Substitutions in an antibody Fv against a bacterial ApeI dehydratase-like domain

The surface this antibody covers is a face of beta strands, plus an adjoining loop, on a bacterial ApeI dehydratase-like domain-containing protein. It mixes lysines, arginines and glutamates with exposed hydrophobic side chains. All structures and binding effects described here come from computational prediction, and none from a bench experiment.

Target sequence: MIKHPKLLASEISADKSECILEIYIPKEIIFFLGHFADTPILPGVVQVDWAIYFSEKLMDINKNNIRDIPQVKFTQVIFPDTQLFLSLKRENNKIRFRYFDEINIYSLGIFKI

Starting heavy-chain and light-chain sequences: VH: QVQLVQSGAEVKKPGASVKVSCKASGYTFWRMKIHWVRQAPGQRLEWMGWISLKSDKAKYSQKFQGRVTITRDTSASTAYMELSSLRSEDTAVYYCAGNLRRWGVPRAFDYWGQGTLVTVSS VL: DIQMTQSPSTLSASVGDRVTITCRASQSIIDMVAWYQQKPGKAPKLLIYDADYLNSGVPSRFSGSGSGTEFTLTISSLQPDDFATYYCQQALGRHYTFGQGTKVEIK

Backbone model:
Amino acid sequence: MIKHPKLLASEISADKSECILEIYIPKEIIFFLGHFADTPILPGVVQVDWAIYFSEKLMDINKNNIRDIPQVKFTQVIFPDTQLFLSLKRENNKIRFRYFDEINIYSLGIFKI
Amino acid sequence: QVQLVQSGAEVKKPGASVKVSCKASGYTFWRMKIHWVRQAPGQRLEWMGWISLKSDKAKYSQKFQGRVTITRDTSASTAYMELSSLRSEDTAVYYCAGNLRRWGVPRAFDYWGQGTLVTVSS
Amino acid sequence: DIQMTQSPSTLSASVGDRVTITCRASQSIIDMVAWYQQKPGKAPKLLIYDADYLNSGVPSRFSGSGSGTEFTLTISSLQPDDFATYYCQQALGRHYTFGQGTKVEIK
């Protein structure tokens, strides 16, 4: 069962405070399965979970230190078979995340660490 | 260090076209979008469009759609902006500006050319 | 397009003053605002991006804040080099727009 995006490329700063990921969201991902509606969408909570997951995996962030509900905004829907970027940037006690492609911003938010 | 160097000042008559060049150096050319921004005397900055140096995609401000063409020459590390059907109100300094594809959706303009004055007078 | 409105248009200040410039977006841009300094005859210089991130090489007396539709640029102690015109720019939309500018003049 697939529950994470396919990581196509990554770029991580030397101090691990900044990270850009190129990802592909396959239609086979578990969060789309069982949808009989015309067009399934990537749930917002999954987008937040993936940002936390990659912050822990790639940026030496301990997810147990996250104290608050993230501030998030969803500006456009993310569909299956989408290729896009996820950027992660640590500023002091927070991580900023943004999902985007060359034209669109899909979502953004901040979680505290 | 990234530098953007533009072509020199131009004087044009109404109805003519102008083509301004912007040569980039000091970085990997294909990782940058080149934006064009103009400023008429005493006026605010006005975004005109961009070109992706990687994908060759371009986008134009609605105001300039149909009059502006932004192109690139990767072998010369140069972007071009051509504005046609010039009017006196097109008198302005034309800047090229760049951003890098980095974190947080890099839509701020990190690097600016020196500007090219285009004067349109009859 | 998202319109950006700055205030004040002009302000007079002395060296050492705390200066605050405000920018309002016509719709929420979350935190996607940049601030530029421009001196006569020169290209703009990026000061702040993403509302509160200080660009490399910019003195720490500059700071940005705000979210949604209201944003501020603050100079904590104005220096002689800071007399210039300042612009905000929205970076969320597909068409970028700038504020009309704020000229900071010596009193």

Residues are numbered sequentially along each chain, not by an antibody numbering scheme. Each design is made from, and compared with, the best one so far, which I call the current lead. At first that is the starting antibody.

The first design is heavy-chain Arg102→Lys, in CDR-H3, where the arginine forms a salt bridge with target Glu11. Predicted recognition of the target is about equal to that of the current lead, which stays. The lysine keeps the charge but only grazes target Glu11 and Ile20, so the salt bridge probably contributes little.

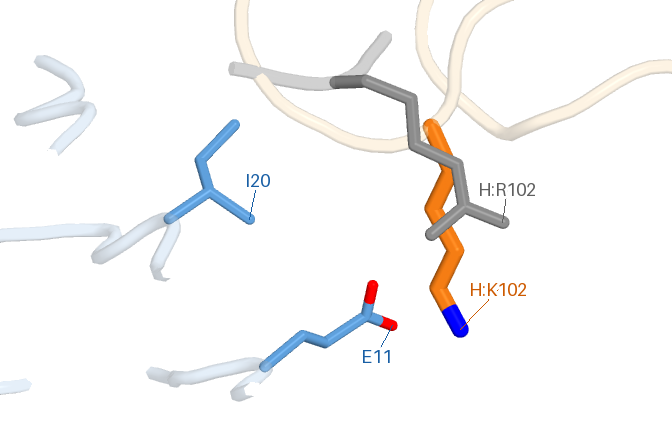
Heavy-chain Arg102→Lys beside target Glu11 and Ile20, with the old side chain gray, the new one orange and target residues blue. Each close-up shows one of several predicted models, with close polar atoms joined by dashes; a bond that most other predictions lack is treated as absent in the text.

Next come heavy-chain Arg107→Tyr and light-chain Asp31→Asn together. Arg107 hydrogen bonds to the backbone of target Ile103 and packs against target Ile105, while Asp31 forms salt bridges with target Arg96 and Arg98. The model reports impaired binding, and the pair is dropped. It cannot place this variant with confidence. Asparagine removes a charge facing the arginines, and tyrosine may not reproduce the backbone hydrogen bond, so either could be responsible.

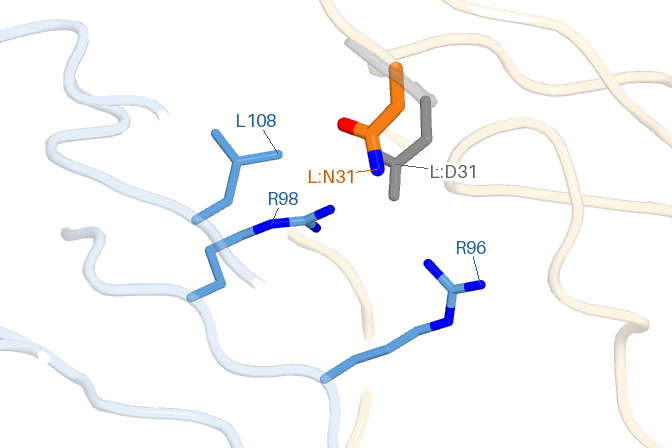
Light-chain Asp31→Asn with target Arg96, Arg98 and Leu108.

Another pair is heavy-chain Arg101→Gln with light-chain Leu92→Gly. Arg101 has no consistent contact with the target, and Leu92, in CDR-L3, rests against target Ile105. This variant is predicted to perform worse than the current lead and is set aside. No reliable pose emerges. Glycine gives up hydrophobic packing and loosens the backbone, though an indirect role for Arg101 in shaping CDR-H3 is also possible.

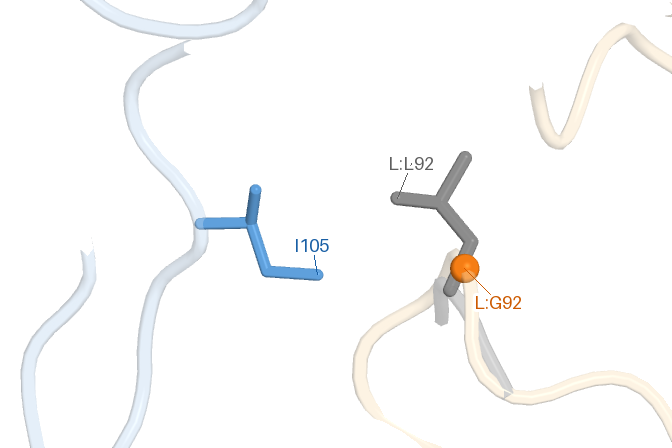
Light-chain Leu92→Gly near target Ile105, with the variant overlaid on the earlier design's pose.

Heavy-chain Ser52→Gly changes a CDR-H2 residue that hydrogen bonds to target Glu102, a loop residue also held by heavy-chain Lys33, Ser55 and Lys57. The calculations indicate that this disfavors complex formation, so serine stays. The binding pose becomes uncertain. A buried or enclosed carboxylate needs hydrogen bond donors, and the missing hydroxyl, perhaps with added loop flexibility, is the likely cost.

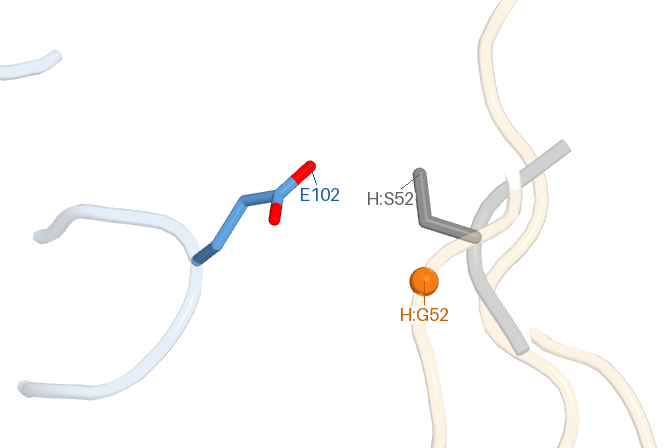
Heavy-chain Ser52→Gly next to target Glu102.

Light-chain Ile30→Val takes one carbon from a CDR-L1 side chain that packs against target Lys73 and Leu108. The substitution is predicted to make the antibody bind better, and this design becomes the current lead. Valine keeps target Leu108 and now meets Gln71 and Ile110 in place of Lys73, while light-chain Tyr49 loses its hydrogen bond to target Lys89. The smaller side chain may let the loop settle more comfortably onto the strands.

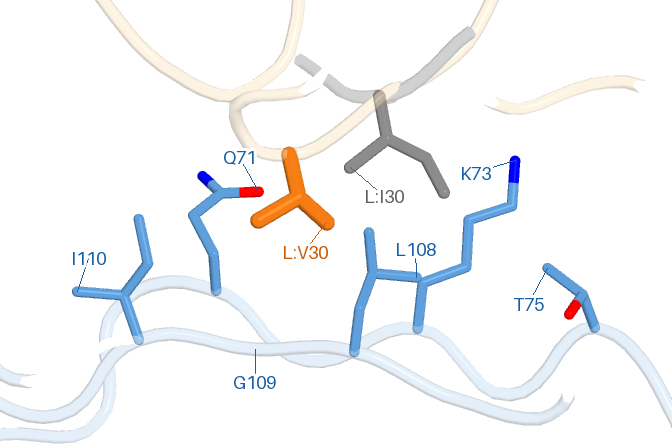
Light-chain Ile30→Val among target Gln71, Lys73, Leu108 and Ile110.

On that background, the next design combines light-chain Asp31→Gln and Leu92→Trp. Asp31 now packs against target Arg96 and Ile110 alongside its salt bridges, and Leu92 touches target Lys73, Thr75, Ile105 and Leu108. Predicted recognition is far poorer than in the current lead, and neither substitution is kept. The model finds no dependable complex. Lost charge at 31 and crowding by the indole at 92 are both plausible, and this design cannot separate them.

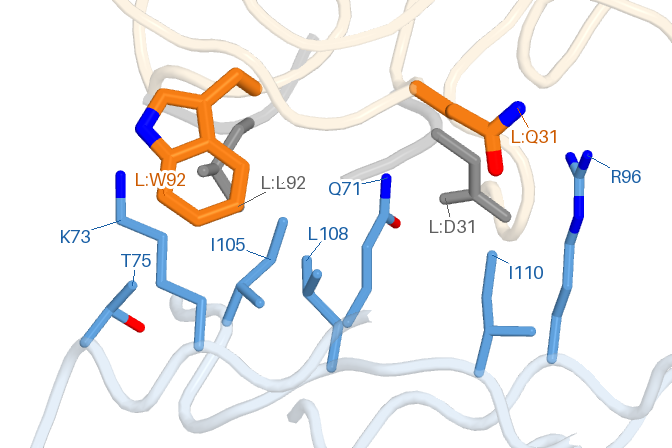
Light-chain Leu92→Trp and Asp31→Gln with target Lys73, Thr75, Arg96, Ile105 and Leu108.

Light-chain Gln27→Val and Val30→Leu both fall in CDR-L1. Gln27 hydrogen bonds to target Lys73, and Val30 sits against target Gln71, Leu108 and Ile110. Modelled binding is severely impaired, so the current lead stands. The variant has no well-defined pose. Valine at 27 cannot make a side-chain hydrogen bond, and leucine at 30 reaches farther than valine, so either might disturb the loop.

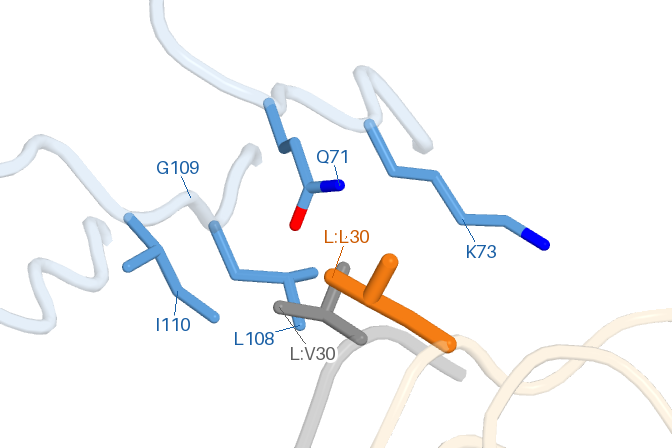
Light-chain Val30→Leu with target Gln71, Lys73, Leu108 and Ile110.

Light-chain Asp31→Arg reverses the charge of the residue paired with target Arg96 and Arg98. In the prediction it performs far worse than the current lead and is discarded. The antibody cannot be placed reliably, probably because a long cation now faces target arginines that have lost a counter-charge.

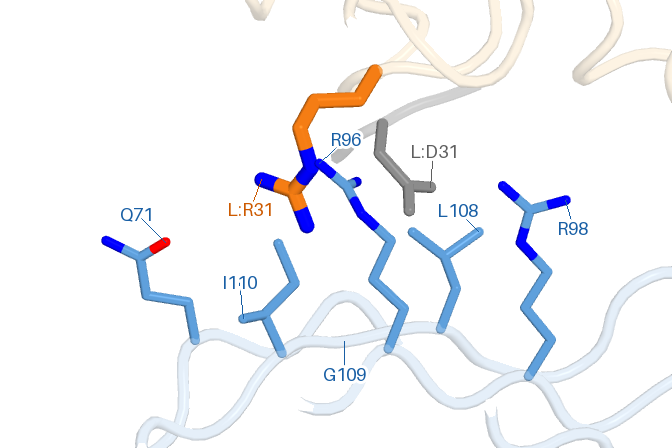
Light-chain Asp31→Arg with target Arg96, Arg98 and Ile110.

Light-chain Asp52→Glu lengthens a CDR-L2 acid that forms salt bridges with target Lys94 and Arg96 and lies near the like-charged target Glu91. The calculations find it roughly neutral toward complex formation, and aspartate is retained. Glutamate keeps only the Lys94 bridge and is no longer close to Glu91, and light-chain Asp50 loses a backbone hydrogen bond to target Arg96. Reduced repulsion may offset the lost contacts.

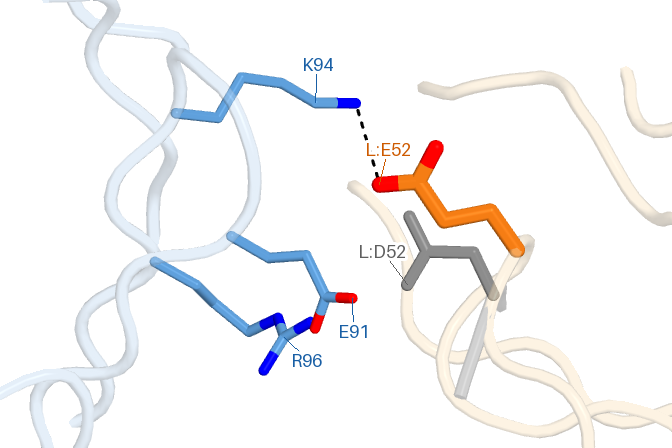
Light-chain Asp52→Glu with target Glu91, Lys94 and Arg96.

Light-chain Val30→Tyr puts an aromatic ring where valine meets target Gln71, Leu108 and Ile110. It is expected to make the antibody bind far worse, so valine stays. No trustworthy pose is found. The ring is probably too large for a position lying so close to the strands.

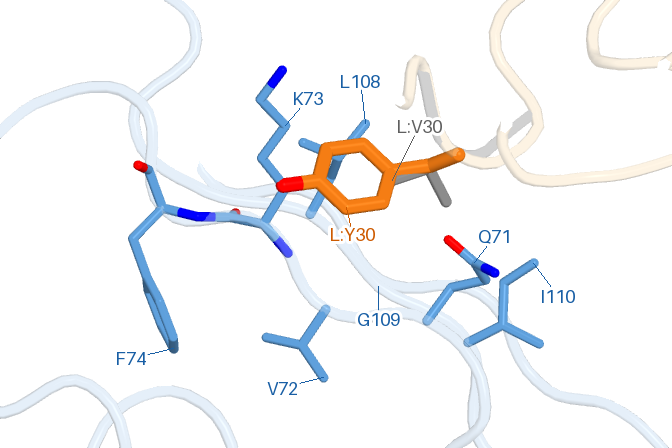
Light-chain Val30→Tyr near target Gln71, Lys73, Leu108 and Ile110, overlaid on the earlier design's pose.

Light-chain Val30→Leu is now tried alone, at the same patch of target Gln71, Leu108 and Ile110. Predicted recognition is much poorer than in the current lead, which is unchanged. The pose is again unresolved, and leucine is evidently enough to account for the earlier loss with Gln27→Val. Valine ranks above isoleucine, and far above leucine and tyrosine, which suggests that this site selects for small size and beta branching as well as hydrophobicity.

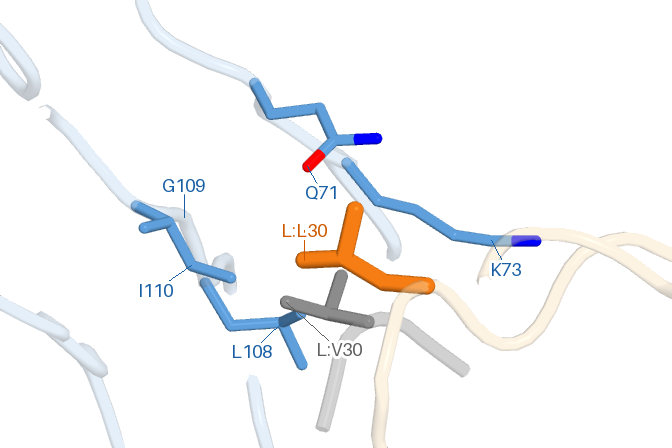
Light-chain Val30→Leu with target Gln71, Leu108 and Ile110.

Heavy-chain Val105→Phe enlarges a CDR-H3 residue that packs against target Phe100. The model reports essentially unaltered binding, and the substitution is not adopted. The new ring touches the same Phe100 and gains no other partner, so there seems to be room here but little reward for filling it.

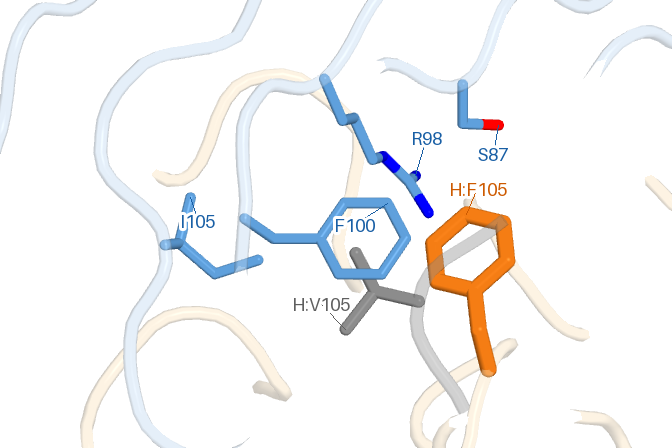
Heavy-chain Val105→Phe with target Arg98, Phe100 and Ile105.

Light-chain Asp31→Lys places a flexible amine where aspartate engages target Arg96, Arg98 and Ile110. This variant is predicted to perform far worse than the current lead and is dropped. As with arginine, the model settles on no pose. Every design that removes this acid loses ground, and the single substitutions to lysine and arginine point to charge as the likely reason, although their length may matter too.

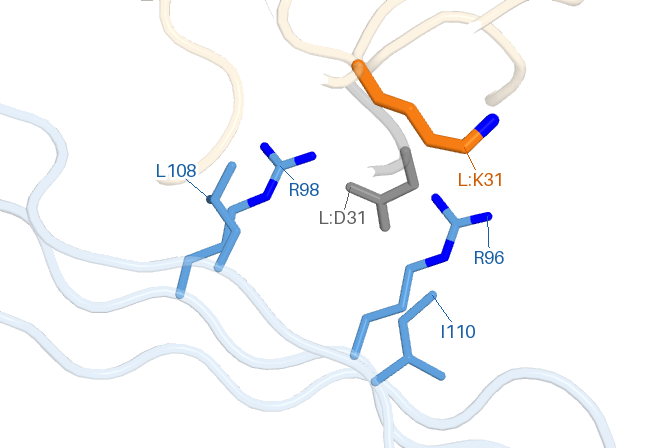
Light-chain Asp31→Lys with target Arg96, Arg98 and Ile110.

Light-chain Met32→Phe changes a side chain lying against target Arg98, Ile105 and Leu108. The calculations indicate that it strongly disfavors complex formation, so methionine remains. The complex is too uncertain to read contacts from. Methionine can bend to fit between its neighbors, and a rigid ring probably cannot.

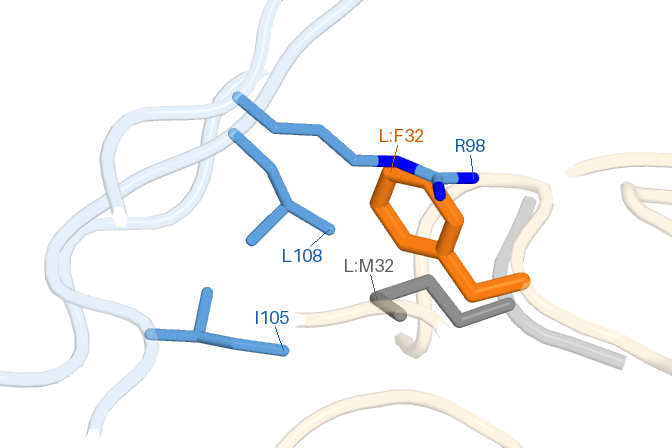
Light-chain Met32→Phe near target Arg98, Ile105 and Leu108, overlaid on the earlier design's pose.

Light-chain Asp50→Asn alters a CDR-L2 residue with a salt bridge to target Arg98 and a backbone hydrogen bond to target Arg96. The antibody is predicted to bind far worse, and the current lead holds. No convincing pose is obtained. Asparagine is almost the same size and shape as aspartate, so the lost negative charge is the most likely cause.

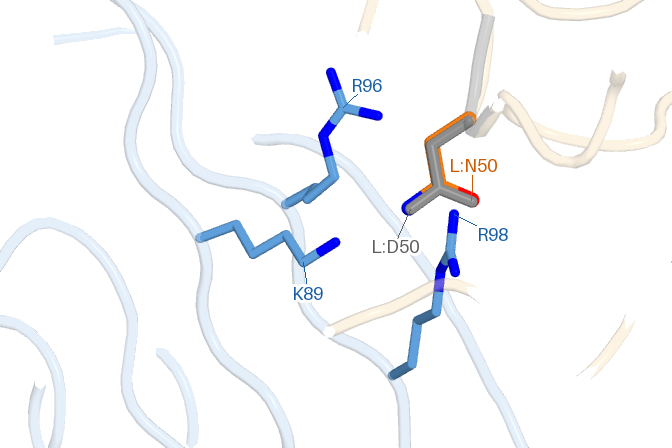
Light-chain Asp50→Asn with target Lys89, Arg96 and Arg98, overlaid on the earlier design's pose.

Heavy-chain Val105→Asn and Phe109→Leu are made together in CDR-H3. Val105 touches target Phe100, and Phe109 makes no lasting contact with the target. Predicted recognition is improved over the current lead, and both substitutions are carried forward. Asn105 packs against target Phe100 and Ile105, Leu109 still has no steady contact, and heavy-chain Gly104 gains backbone hydrogen bonds to target Ser87 and Arg98. The loop appears to sit in a way that better presents its backbone, but either substitution, or both, could be behind that.

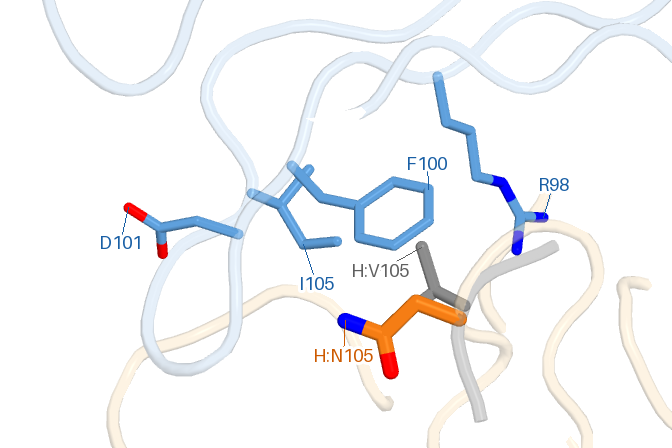
Heavy-chain Val105→Asn with target Arg98, Phe100 and Ile105.

Light-chain Tyr53→Ser removes a CDR-L2 ring that lies across target Lys89, Glu91 and Arg96. The model reports improved binding, and this becomes the current lead. Serine hardly reaches those residues. Elsewhere, heavy-chain Trp103 gains packing against target Ile12, and heavy-chain Arg102 loses its salt bridge to target Glu11. The local contacts do not explain the gain, though removing the ring may allow a small shift of the whole Fv.

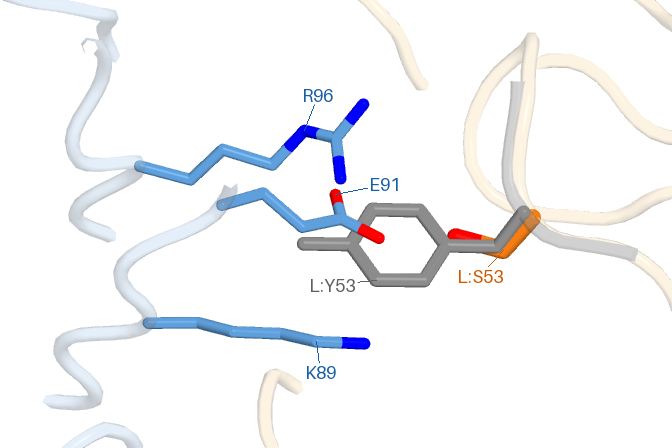
Light-chain Tyr53→Ser with target Lys89, Glu91 and Arg96.

That design is the best overall. It carries light-chain Ile30→Val and Tyr53→Ser with heavy-chain Val105→Asn and Phe109→Leu. Its predicted binding is far better than that of the starting antibody, and its interface is modelled with confidence.

Final sequences: VH: QVQLVQSGAEVKKPGASVKVSCKASGYTFWRMKIHWVRQAPGQRLEWMGWISLKSDKAKYSQKFQGRVTITRDTSASTAYMELSSLRSEDTAVYYCAGNLRRWGNPRALDYWGQGTLVTVSS VL: DIQMTQSPSTLSASVGDRVTITCRASQSIVDMVAWYQQKPGKAPKLLIYDADSLNSGVPSRFSGSGSGTEFTLTISSLQPDDFATYYCQQALGRHYTFGQGTKVEIK

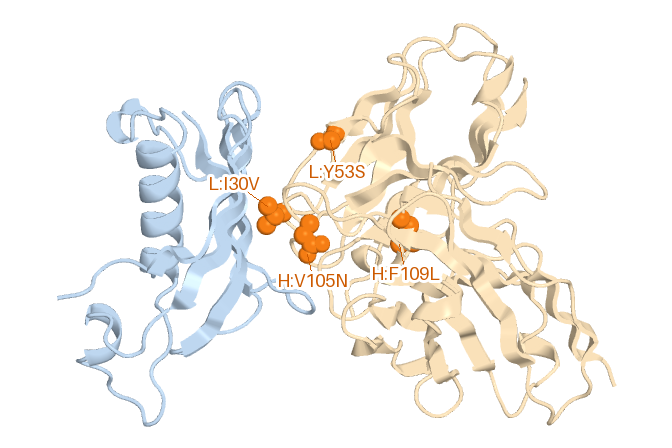
The whole final complex, with the target pale blue, the antibody pale orange and side chains that differ from the start as orange spheres.

For this target, the predictions favor acids facing Arg96 and Arg98, supplied by aspartates at light-chain 31 and 50. Avoid a positive charge at 31 and even the neutral amide at 50. Light-chain 52, beside target Lys94, accepts either acid. On the hydrophobic patch of target Ile105, Leu108 and Ile110, they favor modest nonpolar side chains: valine at light-chain 30, methionine at 32 and leucine at 92, although 92 was only changed in pairs. Avoid leucine at 30 and aromatic rings at 30 or 32. At light-chain 53, serine is preferred to tyrosine.

On the heavy-chain side, the predictions favor keeping hydrogen bond donors around target Glu102, Ser52 in particular. The best model also has heavy-chain Trp103 against target Ile12, Glu18 and Ile20, and heavy-chain Gly104 and Arg107 making hydrogen bonds that involve backbone atoms, though none of these was substituted alone. Heavy-chain Asn105 and Leu109 are favored as a pair, while extra bulk at 105 and a salt bridge to target Glu11 appear to add little.